Substitutions in a nanobody against a Hyphomicrobiales acetyltransferase

The starting design was a 123-residue nanobody (VHH), modelled against a ribosomal protein N-acetylase from Hyphomicrobiales. Its framework and CDR loops lay along one target helix, while CDR3 also reached neighbouring loops and strands. All structures and effects described here were computed, and none was confirmed by experiment.

Target sequence, possibly one domain of the protein: MSIELRDASLSDLAGCHRCLDDVAREGRWLSRLGAPPLERYTAFVAGLREANAPQVVAVDREVVGWCDIAPDASPVRAHVGSLGMGLIASHRGQGLGQRLLTLALERARQRGLERIELSVLHDNAPARALYERLGFQIEGRRRRDWKRDGLYRDSILMALDLGAG

Starting design: QVQLVESGGGLVQAGGSLRLSCAASGATSSINRMTWFRQAPGKEREFVAAVNARTGRSTYLPSVKGRFTISRDNAKNTVYLQMSSLKPEDTAVYYCGGFSRGKNTRFYDYGYWGQGTQVTVSS

Predicted structure:
């Protein structure tokens, strides 16, 4: 078994969508409870490609993880990217998340992004630890930002300064 | 509200050409990206091409790259798909999609679709 880390191509679209859906449906890690409909997800991916945005995948016969950094659409925020990532359960706890994030950040620097933002559920301890290790700083907390079945979770807002280009 | 209307489909011989149009009307300033998708009978809807409204950069499905060209006429609020060297496997209903991003989300909140235009390529 070998795990390949590489830039995504359009042939990875279905695998990335399934991977996102699998992670989201666990109800623990992402603010979403499932992937967006395939057409909206496809539009998002096409947008990443149009913007020459970072999109990297981890592949073990199939896509098992992703990390993408979507540049902001606003002209005054064009230096900013929004990060989303995940790994399927069988591939967690092996350092793969750090490798995937490191590659995506390298692509973000090459793309000329200066600031990477993300939000993470307050109780997603593994993701928060990963982001802190790579230098992300907490900038805020949105209290009761998430609610399901009478339970509330907060979102932690984090950012990484890549420096002026 | 955004309204999208496709036109230009039809029956054409293999190796032929068609130009599809997608005219956008209404609150079109909210649209960040215009795309073409297609759906063949019994198959899933498939991305074909996209153009960024601001930069003009385009992205293509690999099987159509070099044969299809997406472009935009900003004055007419119209996106075109010039199709050449058409093959029977290009037979599908072609849909124009317009997408806008909501505040505080990484994914598009709204997708607007036209009714579709049939392209049939005979061998």

Residues are numbered sequentially along each chain, without an antibody numbering scheme. Binder framework residues F37, R45, F47 and W113 together covered target L10, E39, T42 and A46. Further along the helix, binder R33 and N52 met target E50, and binder T59 lay against target R49. In CDR3, F99 touched target A43, while binder residues 106 to 109 spread from target R40 and F44 toward L20, D68 and S82.

The first design changed R to T at position 106 in CDR3, and predicted affinity decreased. The arginine had formed a salt bridge with target D68, hydrogen-bonded to the side chain and backbone of target S82, and rested against target F44, S82 and L83. With threonine, the binder could not be placed reliably. A short, neutral side chain probably could neither reach these strands nor pair with the acid.

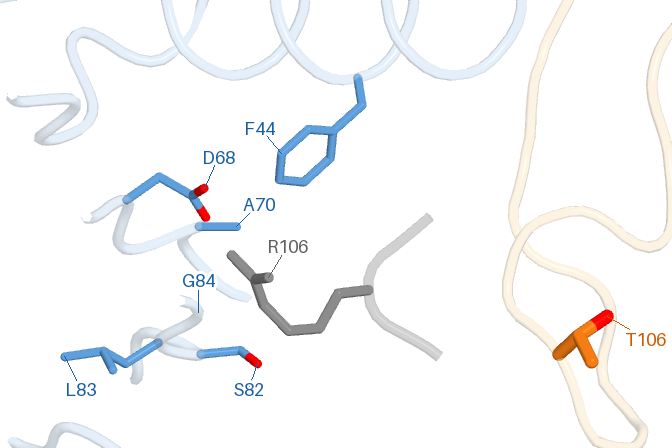
R to T at position 106, overlaid on the earlier design's pose, with the old side chain gray, the new one orange and target residues including F44, D68, S82 and L83 blue. Here and below, any dashes link polar atoms that lie close in one sampled model; the description keeps to bonds found in a majority of the models.

Substituting A to L at position 53 in CDR2 was predicted to be harmless, without improving on the start. Neither side chain made steady contact with the target, so the extra hydrophobic surface apparently had no partner. A hydrogen bond from the backbone of binder D109 to target R40 disappeared at no evident cost.

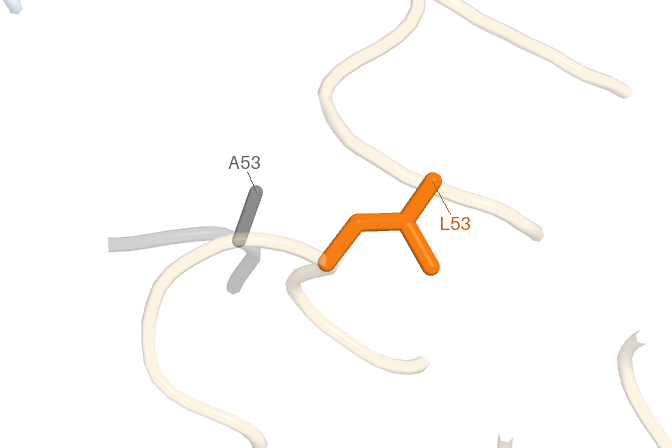
A to L at position 53, with no target residue near enough to be drawn.

With N to F at position 52, also in CDR2, predicted affinity decreased. The asparagine had sat against target E50, and the new design had no dependable binding position. A bulky, nonpolar ring was probably a poor neighbour for a carboxylate that could accommodate a small amide.

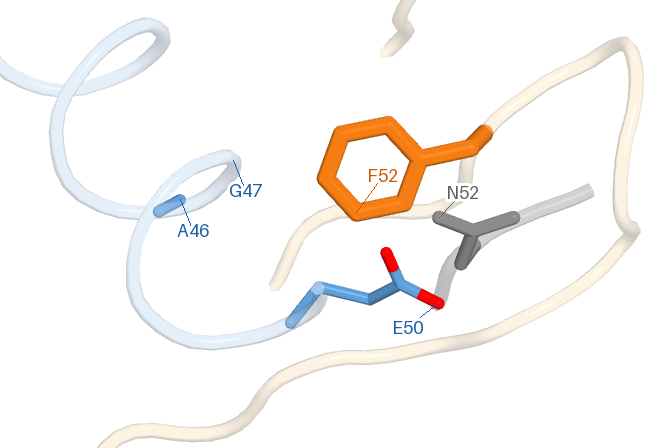
N to F at position 52, with target A46, G47 and E50.

Changing Y to H at position 110 in CDR3 left predicted affinity about the same. Both rings only grazed target R40, so there was little interaction to lose. The starting design remained the running best.

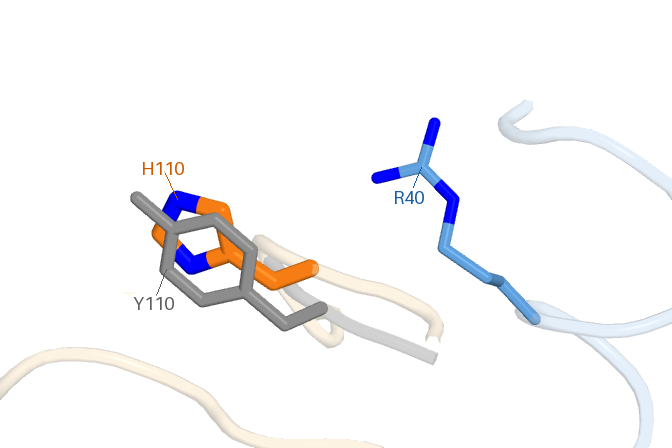
Y to H at position 110, with target R40.

The substitution Y to K at position 110 was predicted to be helpful, and this design became the running best. Like tyrosine, lysine hardly touched target R40, but the backbone of binder Y108 gained a hydrogen bond to that arginine. The benefit may therefore have come indirectly, through the way the loop settled.

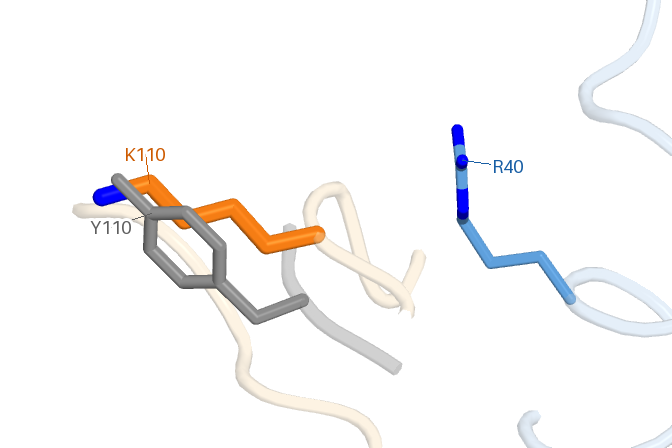
Y to K at position 110, with target R40.

The next design changed Y to V at position 108 in CDR3, and predicted affinity decreased. Besides making its backbone hydrogen bond, the tyrosine had lain against target R40, A43 and F44. The valine design's placement was uncertain. A small, branched side chain probably could not cover the helix as a broad aromatic ring did.

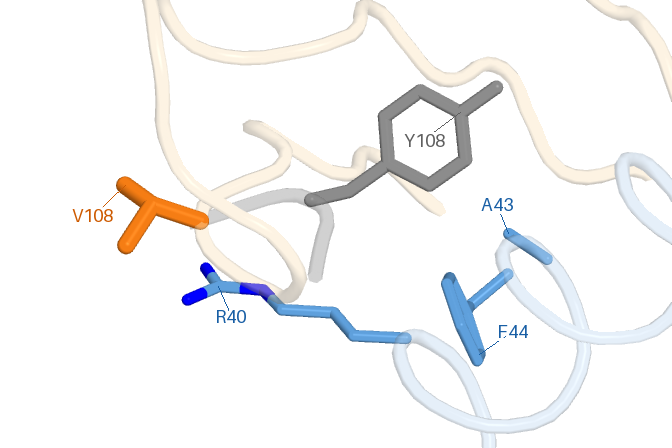
Y to V at position 108, with target R40, A43 and F44.

After R to G at position 57 in CDR2, predicted affinity increased greatly, and G57 joined K110 in the running best. The arginine had leaned on target E50 and formed a salt bridge with it. Glycine scarcely reached that residue, while binder T59 regained a contact with target R49 seen in the starting design. Less bulk or a more flexible backbone may have let CDR2 fit the helix better, outweighing the lost charge pair.

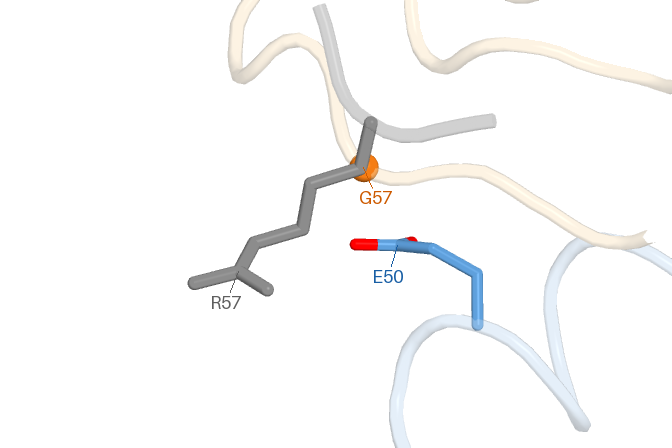
R to G at position 57, with target E50.

Changing F to L at position 99 in CDR3 was predicted to be very harmful. Phenylalanine had spanned target E39, R40 and A43, whereas leucine reached only A43. Binder R54 and T59 also lost hydrogen bonds to the backbones of target A73 and E50, respectively. New contacts from binder N52 and T55 to target E50, and from binder R106 to target F44, did not compensate, suggesting that the ring's wider coverage mattered more.

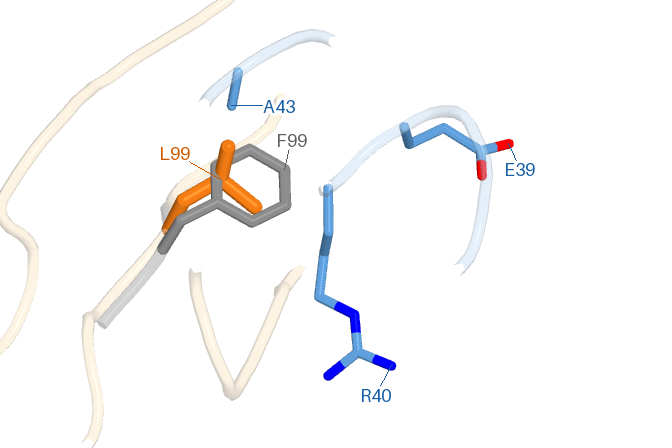
F to L at position 99, with target E39, R40 and A43.

With G to D at position 111 in CDR3, predicted affinity increased, and the substitution was carried forward alongside G57 and K110. Glycine had only brushed target R40, but aspartate rested against it and formed a salt bridge. Giving this arginine an acidic partner probably explained the gain, even though its hydrogen bond with the backbone of binder Y108 was lost.

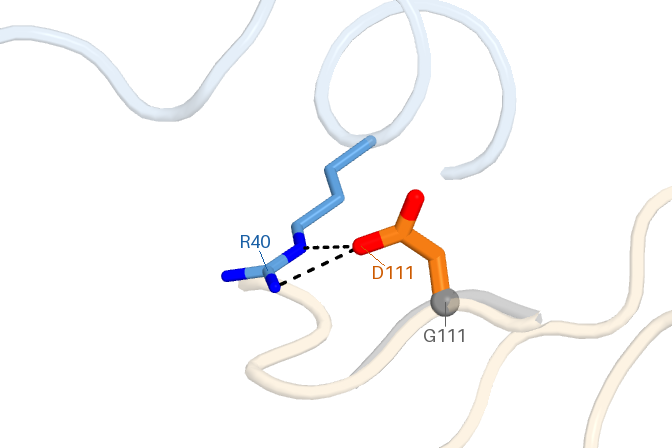
G to D at position 111, with target R40.

Substituting D to V at position 109 in CDR3 was predicted to be harmless, and the running best stayed as it was. Both residues hydrogen-bonded to target R40 through their backbone, an interaction that did not seem to require an acidic side chain.

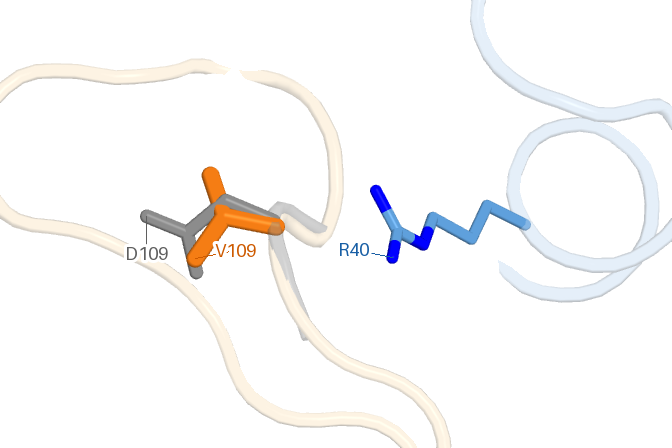
D to V at position 109, with target R40.

A design with R to G at position 33 in CDR1 showed a decrease in predicted affinity. The salt bridge to target E50 vanished, and glycine made no lasting contact in its place. Binder N52 gained packing against target E50, but apparently could not replace the positive charge. Unlike the arginine at binder position 57, this one seemed a useful partner for the glutamate.

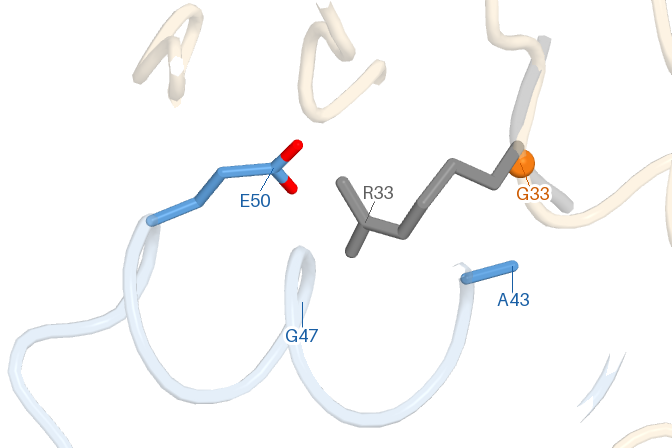
R to G at position 33, with target A43, G47 and E50.

Changing S to D at position 58 in CDR2 made little difference to predicted affinity and was not kept. Either residue stayed at the fringe of target E50, perhaps too far away for the added negative charge to matter. Binder T59 lost its hydrogen bond to that glutamate's backbone without a clear penalty.

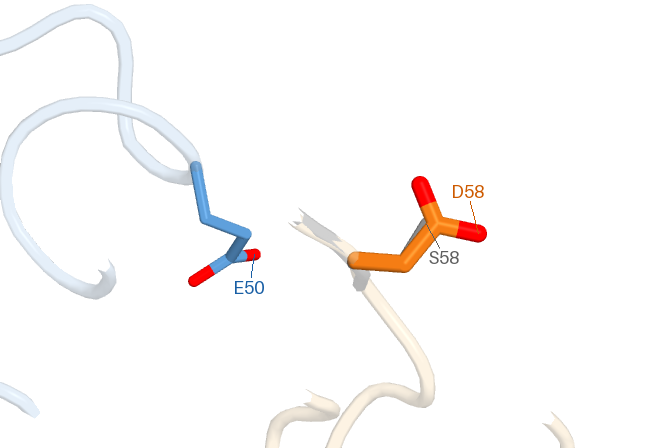
S to D at position 58, with target E50.

The substitution T to P at position 35 in CDR1 was predicted to be harmful. Neither residue held a steady contact with the target. However, binder N52 lost its hydrogen bond to target E50, and binder T59 lost those to the backbones of target A46 and E50. Proline restricts the backbone and lacks an amide hydrogen, so it may have distorted the structure supporting CDR2.

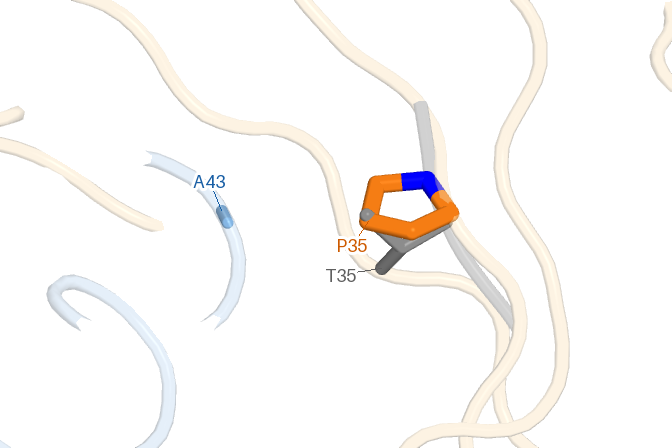
T to P at position 35, with target A43.

With D to Y at position 109, predicted affinity was essentially unchanged, and the running best kept its aspartate. Tyrosine preserved the backbone hydrogen bond to target R40, as valine had. Tolerance of acidic, branched and aromatic residues suggested that this position worked mainly through its backbone.

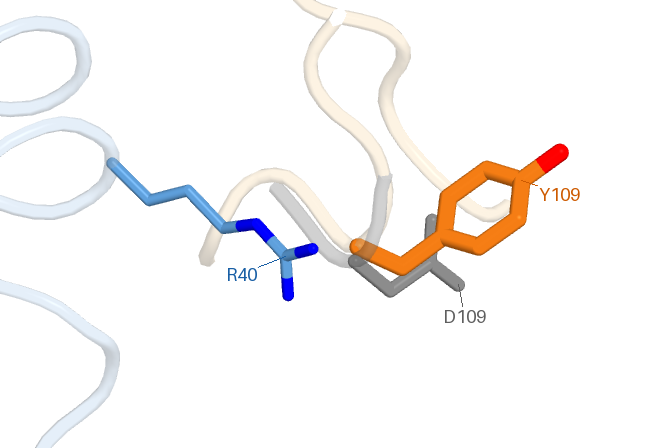
D to Y at position 109, with target R40.

Substituting F to Q at position 99 decreased predicted affinity. Glutamine kept the contact with target A43 but gave up those with target E39 and R40, and binder D111 no longer packed against that arginine. Polar glutamine and nonpolar leucine thus fell short in the same places, pointing to the ring's size and flat shape.

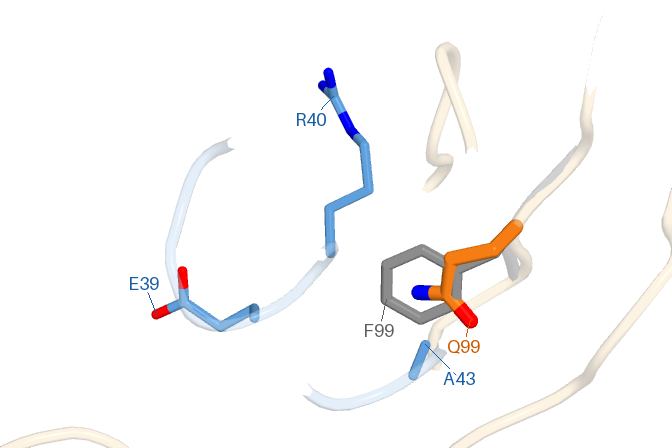
F to Q at position 99, with target E39, R40 and A43.

The change of A to L at position 50 in CDR2 was predicted to be harmless but was not carried forward. Alanine had just skimmed target A46, whereas leucine lay against target A43, A46, G47 and E50. Binder T59 gained packing against target E50 but lost its hydrogen bonds to the target backbone at A46 and E50. The added packing and the lost bonds may have cancelled out.

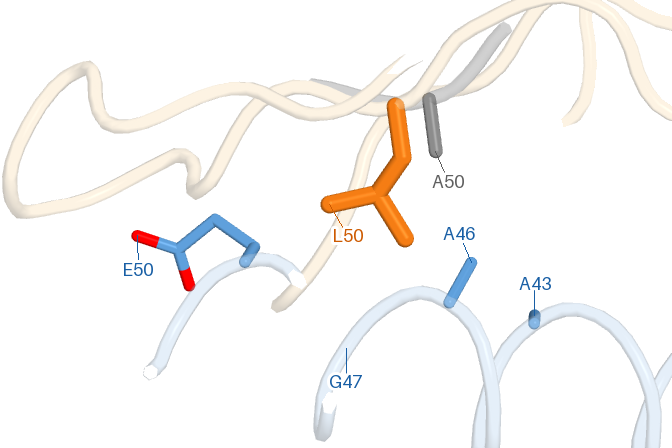
A to L at position 50, with target A43, A46, G47 and E50.

After K to Q at position 110, predicted affinity held roughly level, and lysine stayed in the running best. Both residues made only marginal contact with target R40. The earlier gain at this position therefore probably did not depend on positive charge. Flexible side chains may have suited the loop better than tyrosine or histidine rings, though the contacts did not show why.

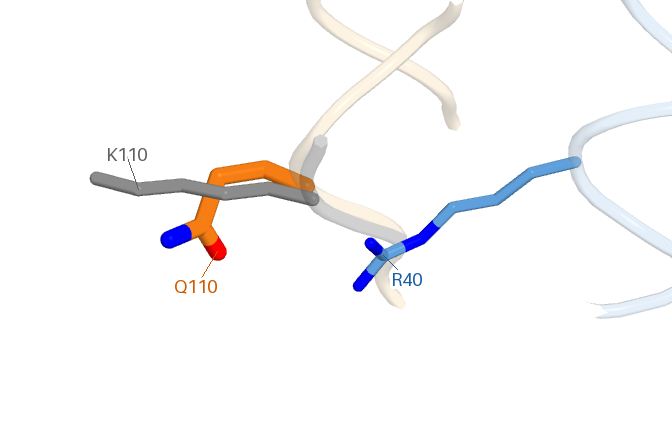
K to Q at position 110, with target R40.

With F to R at position 99, predicted affinity decreased sharply. Where phenylalanine had covered target E39, R40 and A43, the arginine design yielded no trustworthy arrangement to inspect. Losing the ring was a likely cause, as with leucine and glutamine, and a positive charge beside target R40 may have added repulsion.

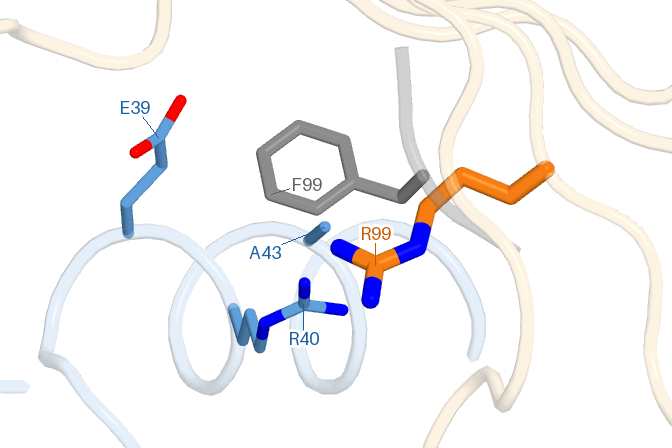
F to R at position 99, with target E39, R40 and A43.

The best design overall combined R to G at position 57, Y to K at position 110 and G to D at position 111. Its predicted affinity was far higher than that of the start, and its interface was modelled with confidence.

Final design: QVQLVESGGGLVQAGGSLRLSCAASGATSSINRMTWFRQAPGKEREFVAAVNARTGGSTYLPSVKGRFTISRDNAKNTVYLQMSSLKPEDTAVYYCGGFSRGKNTRFYDKDYWGQGTQVTVSS

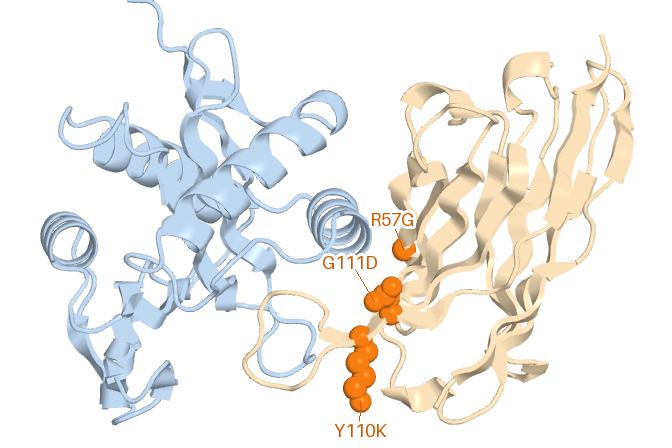
The whole final complex, with the target pale blue, the binder pale orange and the side chains that differ from the start as orange spheres.

Against this target, the predictions favored aromatic CDR3 residues at positions 99 and 108 to cover the target helix between E39 and F44. They also favored complementary charges at particular sites: binder R106 for target D68, binder D111 for target R40 and binder R33 for target E50. CDR2 fared best with a small polar residue at position 52 and glycine at 57, and binder T59 hydrogen-bonded to the target backbone in the final model. Binder F107 nestled among target L20, R32, P36, Y41 and F44, and framework residues F37, F47, P62 and W113 added packing, although neither these nor binder T59 were varied.

Binder positions 50, 53, 58 and 109 tolerated the substitutions tried without predicted gain, and position 110 did about as well with glutamine as with lysine. The predictions argued against removing the rings at binder positions 99 and 108, shortening the arginines at 33 and 106, placing a bulky ring at 52 or introducing proline at 35. They also favored giving up the arginine at binder position 57, despite its salt bridge.